User: Here is the target, a DUF465 domain-containing protein from Sphingomonadales: MKARIYKLNEYLQRVEERLSLEQQRKRPDGFALLHLRMLRLRIRNALTRAMARLSTPAVAAPQMQAG

And here is the starting nanobody, numbered sequentially along its chain: QVQLVESGGGLVQAGGSLRLSCAASGFTFSIFTTAWYRQAPGKEREWVAAIIISVGIIRYADSVKGRFTISRDNAKNTVYLQMNSLKPEDTAVYYCNVWTFSEDYGLSQYWGQGTQVTVSA

A model of the two together, with the target as the first chain:
């Protein structure tokens, strides 16, 4: 779980760096900006879900009965 | 192993048409974006057309709007670029670019080897 969150943050940093580089170009590629922003959103959503699972252990688990 | 294979390039006279294919072979994960880029000698690689699979958004560079059409065949994991009304300035090596992302397999980017398009006056 922590390793997954670490990896998602790495992906997010890579996308942010590429966004920054593209925005600094004389003629930014408008599709690259759109694509990277949407990818950033997808990764941010994945990170949010991963963080939520870390704080909400197995609520759907049926084995709360020690039986 | 994932491979991207471009095909359909060649020599054509101005005003002609070509159809490029980008076939993804091997195990295909969650393809997020497929794009066509091109690079002419002595120029920077530039974006041409793309489709963002997850939302179905299609975009074209201004220089090709109305002449090029991107489409896909999900059953074959193949994206096409139909190029009509070709001009000498469309001469370039055309590259397929794929981004994949999923929570399970992470983020990856793949480039094809390129296919040459030459448009003679």

What is the site like?

Model: It is mostly helical. The target's Phe31, Leu34, His35, Met38 and Leu39 form a largely hydrophobic patch, with Tyr11, Arg4, Arg18 and Arg42 nearby. The binder's CDR1 and CDR2 lie against the patch, while CDR3 reaches toward Tyr11 and the arginines. Every structure and outcome here comes from a computer prediction, with no laboratory measurement.

User: Could E103I weaken the interaction with the target?

Model: Yes, it is predicted to, so the starting design stays. In CDR3, Glu103 forms a salt bridge with the target's Arg49, touches Ala46 and hydrogen-bonds to Arg4 through backbone. The variant has no reliable pose, plausibly because isoleucine cannot pair with a positive charge.

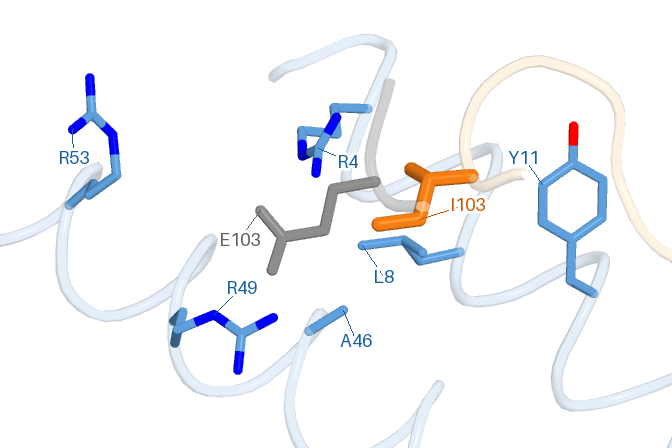
E103I near the target's Arg4, Ala46 and Arg49, with the old side chain gray, the new one orange and target residues blue. The close-ups each come from a single predicted structure, whose polar contacts are dashed; some don't hold up in repeat predictions, and the text doesn't count them.

User: How would you classify T34S+L107D: enhancing, neutral or detrimental?

Model: Enhancing, by prediction, and this becomes the best design so far. In CDR3, Leu107 rests on the target's Tyr11 and Leu39. Asp107 keeps Leu39, adding a salt bridge to Arg18 and a hydrogen bond to His35. Ser34 in CDR1 only grazes the target's Phe31. Elsewhere, the binder's Tyr37 gains the target's Asp29 and Phe31, while Ile52, Val55 and Trp99 lose some packing. The new charge pair is the likeliest benefit, though neither edit is tried alone.

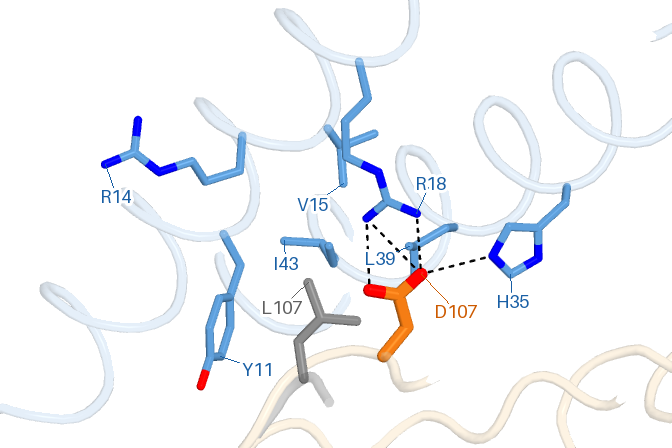
L107D among the target's Tyr11, Arg18, His35 and Leu39.

User: Is the effect of I52G on affinity positive, negative or null?

Model: Strongly negative in the prediction, so it is dropped. Ile52 in CDR2 sits against the target's Leu34 and Met38, and with glycine no dependable complex emerges. Removing the side chain probably uncovers that hydrophobic surface and loosens the loop.

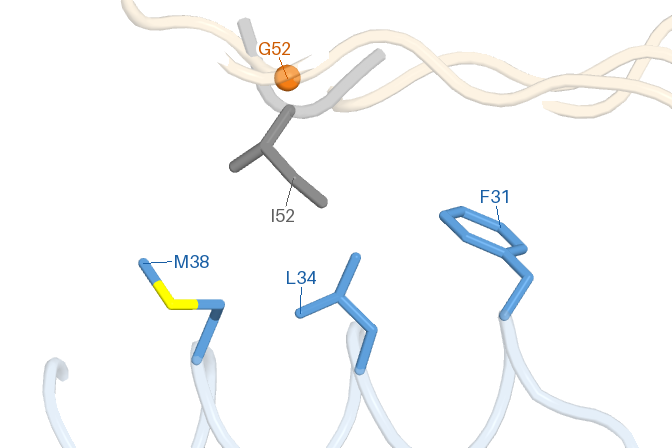
I52G laid onto the earlier pose, beside the target's Phe31, Leu34 and Met38.

User: Is R59Y+D104G+D107I an upgrade or a downgrade?

Model: A large predicted downgrade, with no convincing pose. Beforehand, Arg59 in CDR2 touches the target's Leu34, Asp104 in CDR3 makes a backbone hydrogen bond with Tyr11, and Asp107 pairs with Arg18. Isoleucine cannot keep that salt bridge, but the blame could be shared.

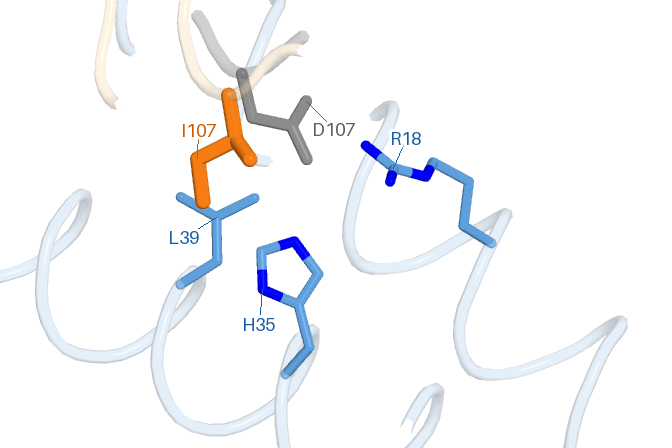
D107I laid onto the earlier pose, near the target's Arg18, His35 and Leu39.

User: What happens to binding with A50Y+D104N?

Model: Predicted binding falls sharply, and the pose becomes uncertain. Ala50 in CDR2 lies against the target's Phe31, where tyrosine may not fit. Asn104 could in principle keep the backbone bond to the target's Tyr11, so crowding at 50 is my main suspect.

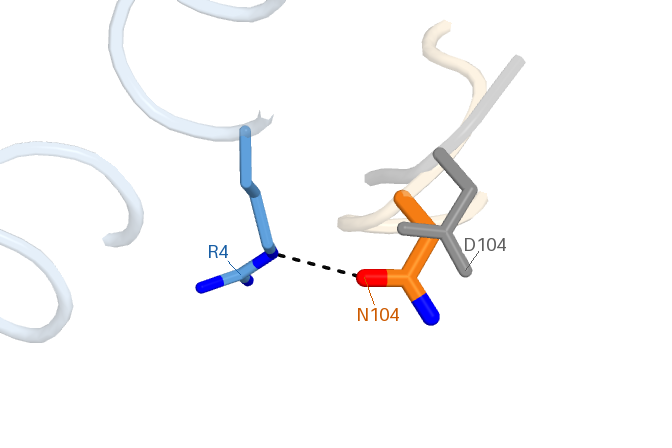
D104N near the target's Arg4.

User: Could T33P weaken the interaction?

Model: Yes, it likely does, and it is set aside. Thr33 in CDR1 touches the target's Phe31 and His35 and hydrogen-bonds to the latter. Proline, which cannot donate a hydrogen bond, keeps only Phe31. The binder's Val55 regains Met38, but Phe32 comes off His35, Met38 and Leu39, suggesting that proline also distorts the loop.

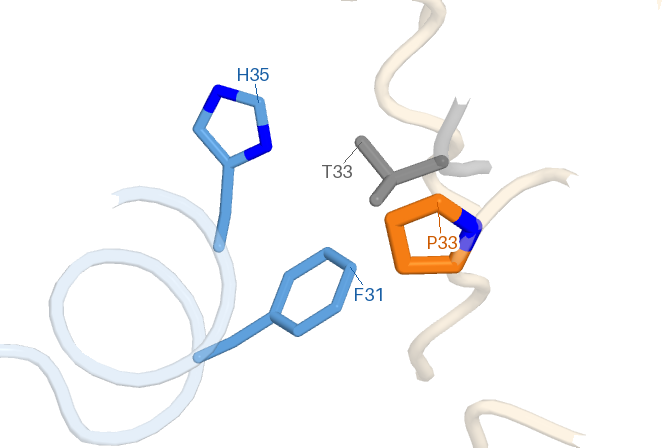
T33P beside the target's Phe31 and His35.

User: Would you call T33W+F101W enhancing, neutral or detrimental?

Model: Highly detrimental, as modelled, with no trustworthy pose. Trp33 replaces the small residue bonded to the target's His35, while Trp101 enlarges a CDR3 ring already nestled against Leu39, Arg42 and Ile43. Either could overfill its space.

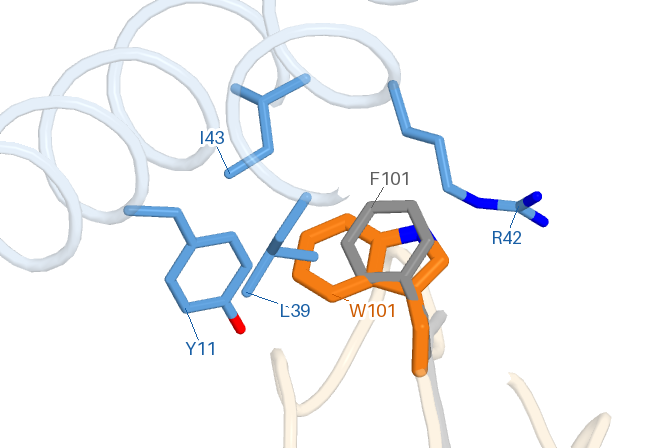
F101W among the target's Tyr11, Leu39, Arg42 and Ile43.

User: Is I52M+F101M+D107R positive, negative or null?

Model: Very negative by prediction, and no clear binding arrangement appears. Flexible methionines replace Ile52 and Phe101, which cover the target's Met38 and Leu39 respectively. Arg107 reverses the charge facing the target's Arg18. Repulsion is a reasonable guess, though the edits cannot be separated.

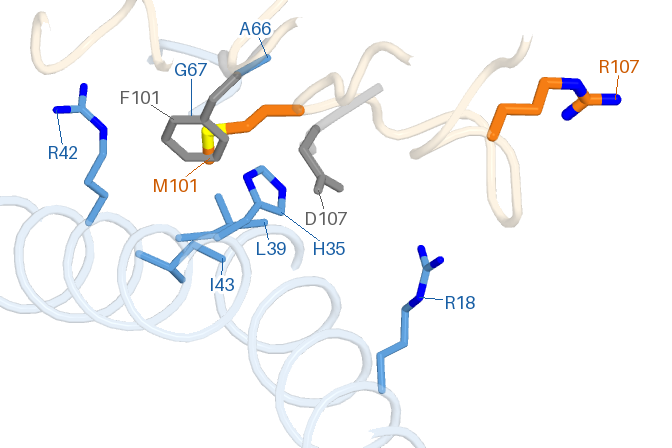
F101M and D107R with the target's Arg18, His35, Leu39, Arg42 and Ile43.

User: Does A35M+G106Y make an upgrade or a downgrade?

Model: A predicted downgrade, with a shifted pose. In CDR1, Ala35 touches the target's Phe31, whereas Met35 meets His35. In CDR3, Gly106 has a backbone hydrogen bond with the target's Tyr11, whereas Tyr106 leans on Lys7. The binder's Ile52 and Val55 gain packing, but Tyr37 loses Asp29 and Phe31. The added bulk seems to displace the binder.

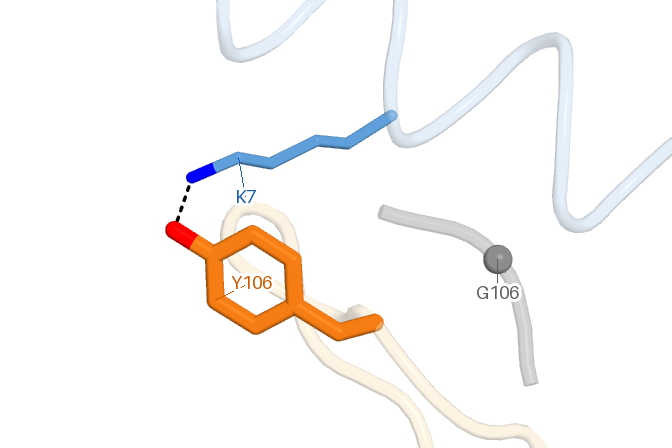
G106Y near the target's Lys7, with the old binder laid onto the new pose.

User: Suppose we introduce F29E+I58T+D104G. What happens to binding?

Model: Predicted binding increases, making this the best design so far. Positions 29 in CDR1 and 58 in CDR2 have no lasting target contact before or after. Gly104 only brushes the target's Lys7 and Tyr11, and the binder's Glu103 takes over the backbone hydrogen bond to Tyr11. Glycine may let CDR3 settle differently, but the other edits could contribute. Its presence here suggests that R59Y or D107I caused the earlier loss.

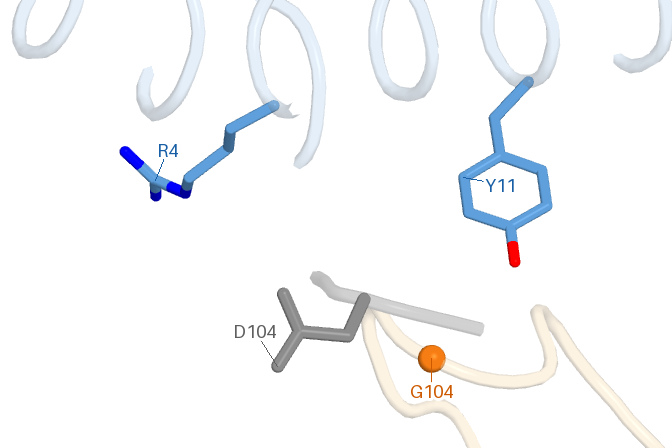
D104G near the target's Arg4 and Tyr11.

User: Could N97H+F101V+G106A weaken the interaction?

Model: Yes, that is the expectation, so these CDR3 edits are left out. His97 meets the target's Phe31 more fully than asparagine does, but Val101 keeps only Leu39, and Ala106 loses the bond to Tyr11. The binder's Tyr105 moves onto Leu8, Tyr11 and Arg42, while Glu103 loses its Arg4 salt bridge and its hold on Leu8 and Tyr11. The new packing apparently falls short of compensating.

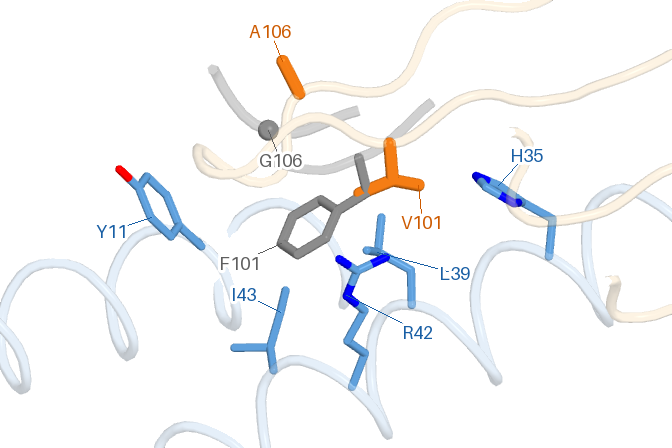
F101V and G106A with the target's Tyr11, Leu39, Arg42 and Ile43.

User: How do you classify I57Y+F101V+S102D?

Model: About neutral in the prediction, so the best design so far stays. Tyr57 in CDR2 reaches the target's Leu34, which isoleucine does not, and Asp102 in CDR3 gives up a faint touch on Tyr11. Val101 again keeps only Leu39, with the same exchange of Glu103 contacts for Tyr105 packing. Valine is therefore tolerable in some settings. Either Tyr57 or Asp102 offsets a cost, or the previous loss owes more to N97H or G106A.

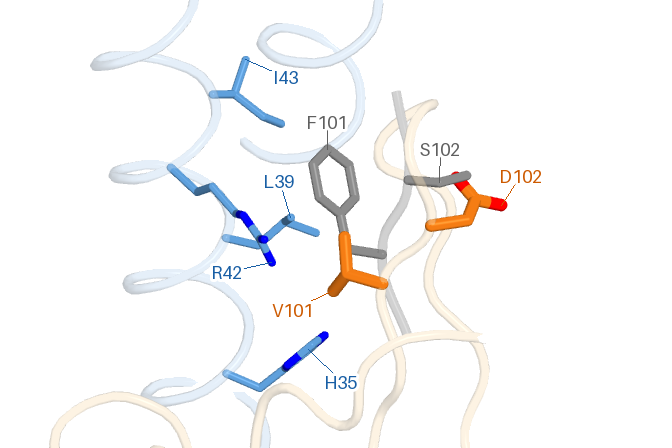
F101V and S102D near the target's His35, Leu39, Arg42 and Ile43.

User: Is T33L+E103D+G106S positive, negative or null?

Model: Markedly negative, as computed, leaving no credible pose. Leu33 lacks the hydroxyl available to the target's His35, Asp103 shortens the reach toward Arg4, and Ser106 may disturb the backbone that bonds to Tyr11. Any of these could matter.

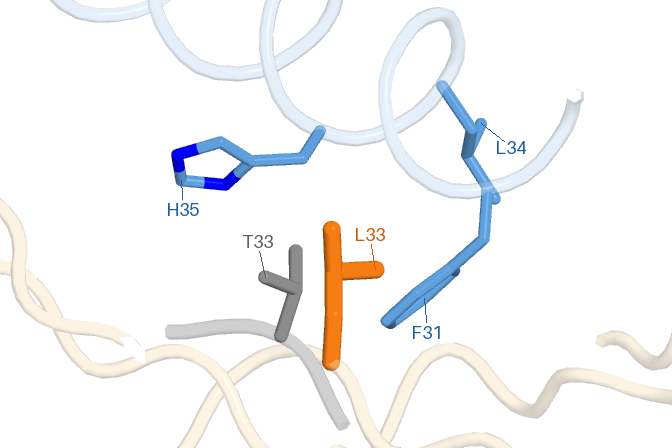
T33L beside the target's Phe31, Leu34 and His35.

User: Is F32L+D107Y an upgrade or a downgrade?

Model: A steep predicted downgrade, without a settled pose. Phe32 in CDR1 spans the target's His35, Met38, Leu39 and Arg42, a surface leucine may cover less well. Tyr107 puts a bulky, uncharged ring where aspartate pairs with the target's Arg18.

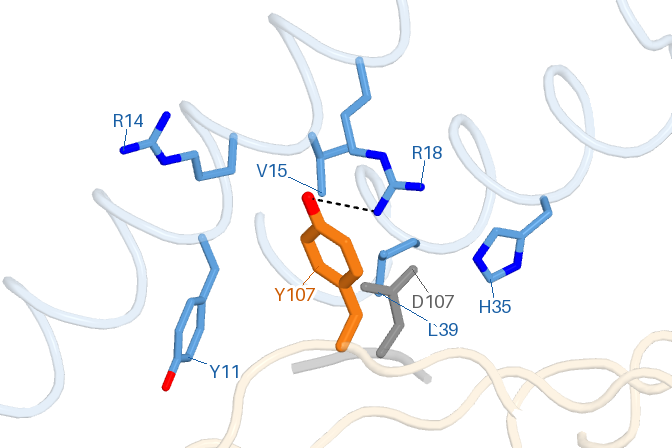
D107Y among the target's Tyr11, Arg18, His35 and Leu39.

User: What does T33Y+A35N+D107E do to binding?

Model: Binding is expected to drop greatly, and the binder is not placed reliably. Tyr33 and Asn35 bring bulk and polarity to small positions against the target's Phe31. Glu107 keeps the charge facing Arg18 but is longer. With those companions, this says little about glutamate alone.

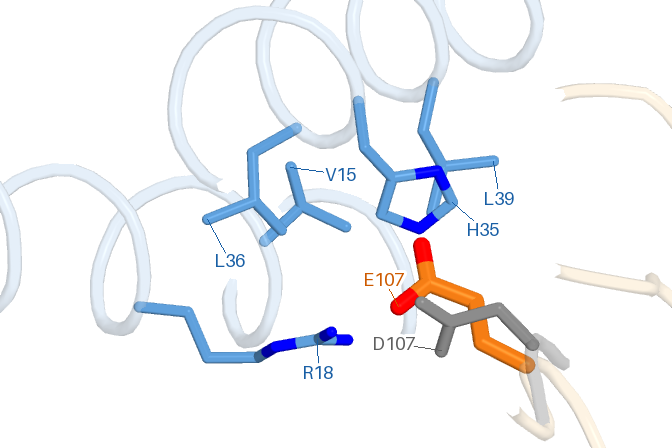
D107E laid onto the earlier pose, near the target's Arg18, His35 and Leu39.

User: Could I53T+S102D weaken the interaction?

Model: Unlikely; it should stay similar, and the edits are not kept. Position 53 in CDR2 stays clear of the target, and Asp102 loses only a marginal contact with the target's Tyr11. A salt bridge appears between the binder's framework Glu44 and the target's Arg27, without evident benefit.

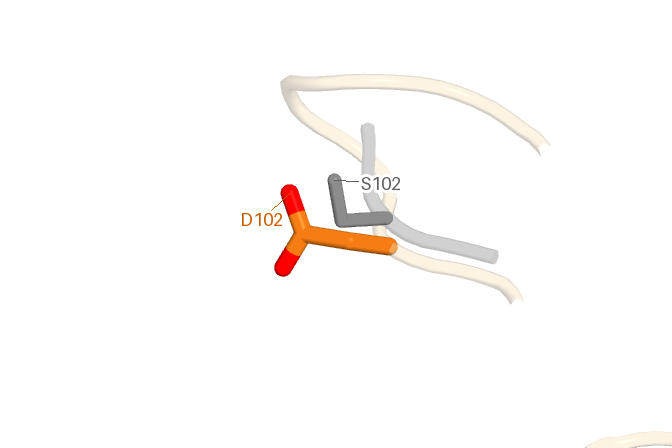
S102D, with no target residue close enough to draw.

User: Is I57S enhancing, neutral or detrimental?

Model: Enhancing in the prediction, and it becomes the best design so far. Neither isoleucine nor serine at this CDR2 position holds a steady contact with the target, so the contacts do not explain the gain.

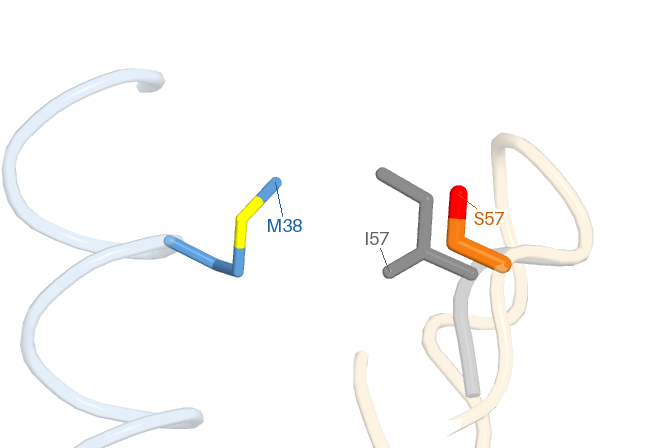
I57S near the target's Met38.

User: Is the effect of S34P+A35L+D107N positive, negative or null?

Model: Heavily negative by prediction, with no dependable pose. Pro34 constrains CDR1, Leu35 may crowd the target's Phe31, and Asn107 keeps aspartate's shape but loses the charge that pairs with Arg18. Their separate effects are unknown.

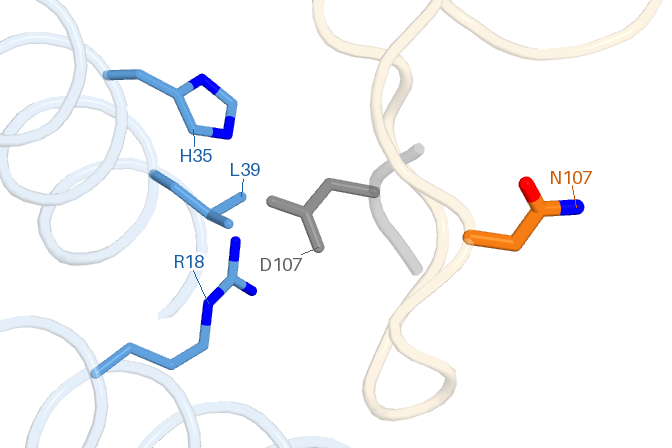
D107N laid onto the earlier pose, near the target's Arg18, His35 and Leu39.

User: Which design is best overall?

Model: The one carrying F29E+T34S+I57S+I58T+D104G+L107D, which has a confidently modelled interface and is predicted to be far better than the start: QVQLVESGGGLVQAGGSLRLSCAASGFTESIFTSAWYRQAPGKEREWVAAIIISVGSTRYADSVKGRFTISRDNAKNTVYLQMNSLKPEDTAVYYCNVWTFSEGYGDSQYWGQGTQVTVSA

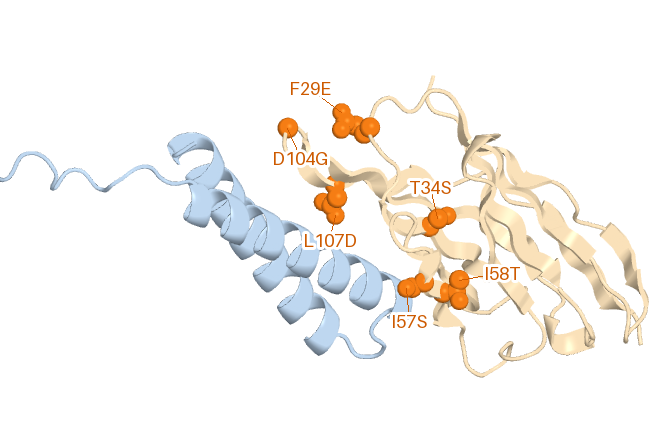
The final complex, with the target pale blue, the binder pale orange and side chains differing from the start as orange spheres.

User: What does this target want from a binder?

Model: The predictions favor close hydrophobic packing bordered by acidic side chains. The binder's Phe32 and Ile52 cover the target's surface around Met38, and Phe101 lies on Leu39 and Arg42, though valine can be tolerated there. Small Ala35 and Ala50, with framework Tyr37 and Trp47, surround the target's Phe31, while Thr33 supplies a hydrogen bond to His35.

At the border, the binder's Asp107 pairs with the target's Arg18, Glu103 with Arg4, and Glu44 with Arg27. Gly106 and Glu103 hold the target's Tyr11 through backbone hydrogen bonds.

The clearest things to avoid, each tried alone, are glycine at binder position 52, proline at 33 and isoleucine at 103. Enlarging 33, 35, 50 or 106, or replacing Asp107, also fares poorly in the predictions, although that evidence comes entirely from combined edits.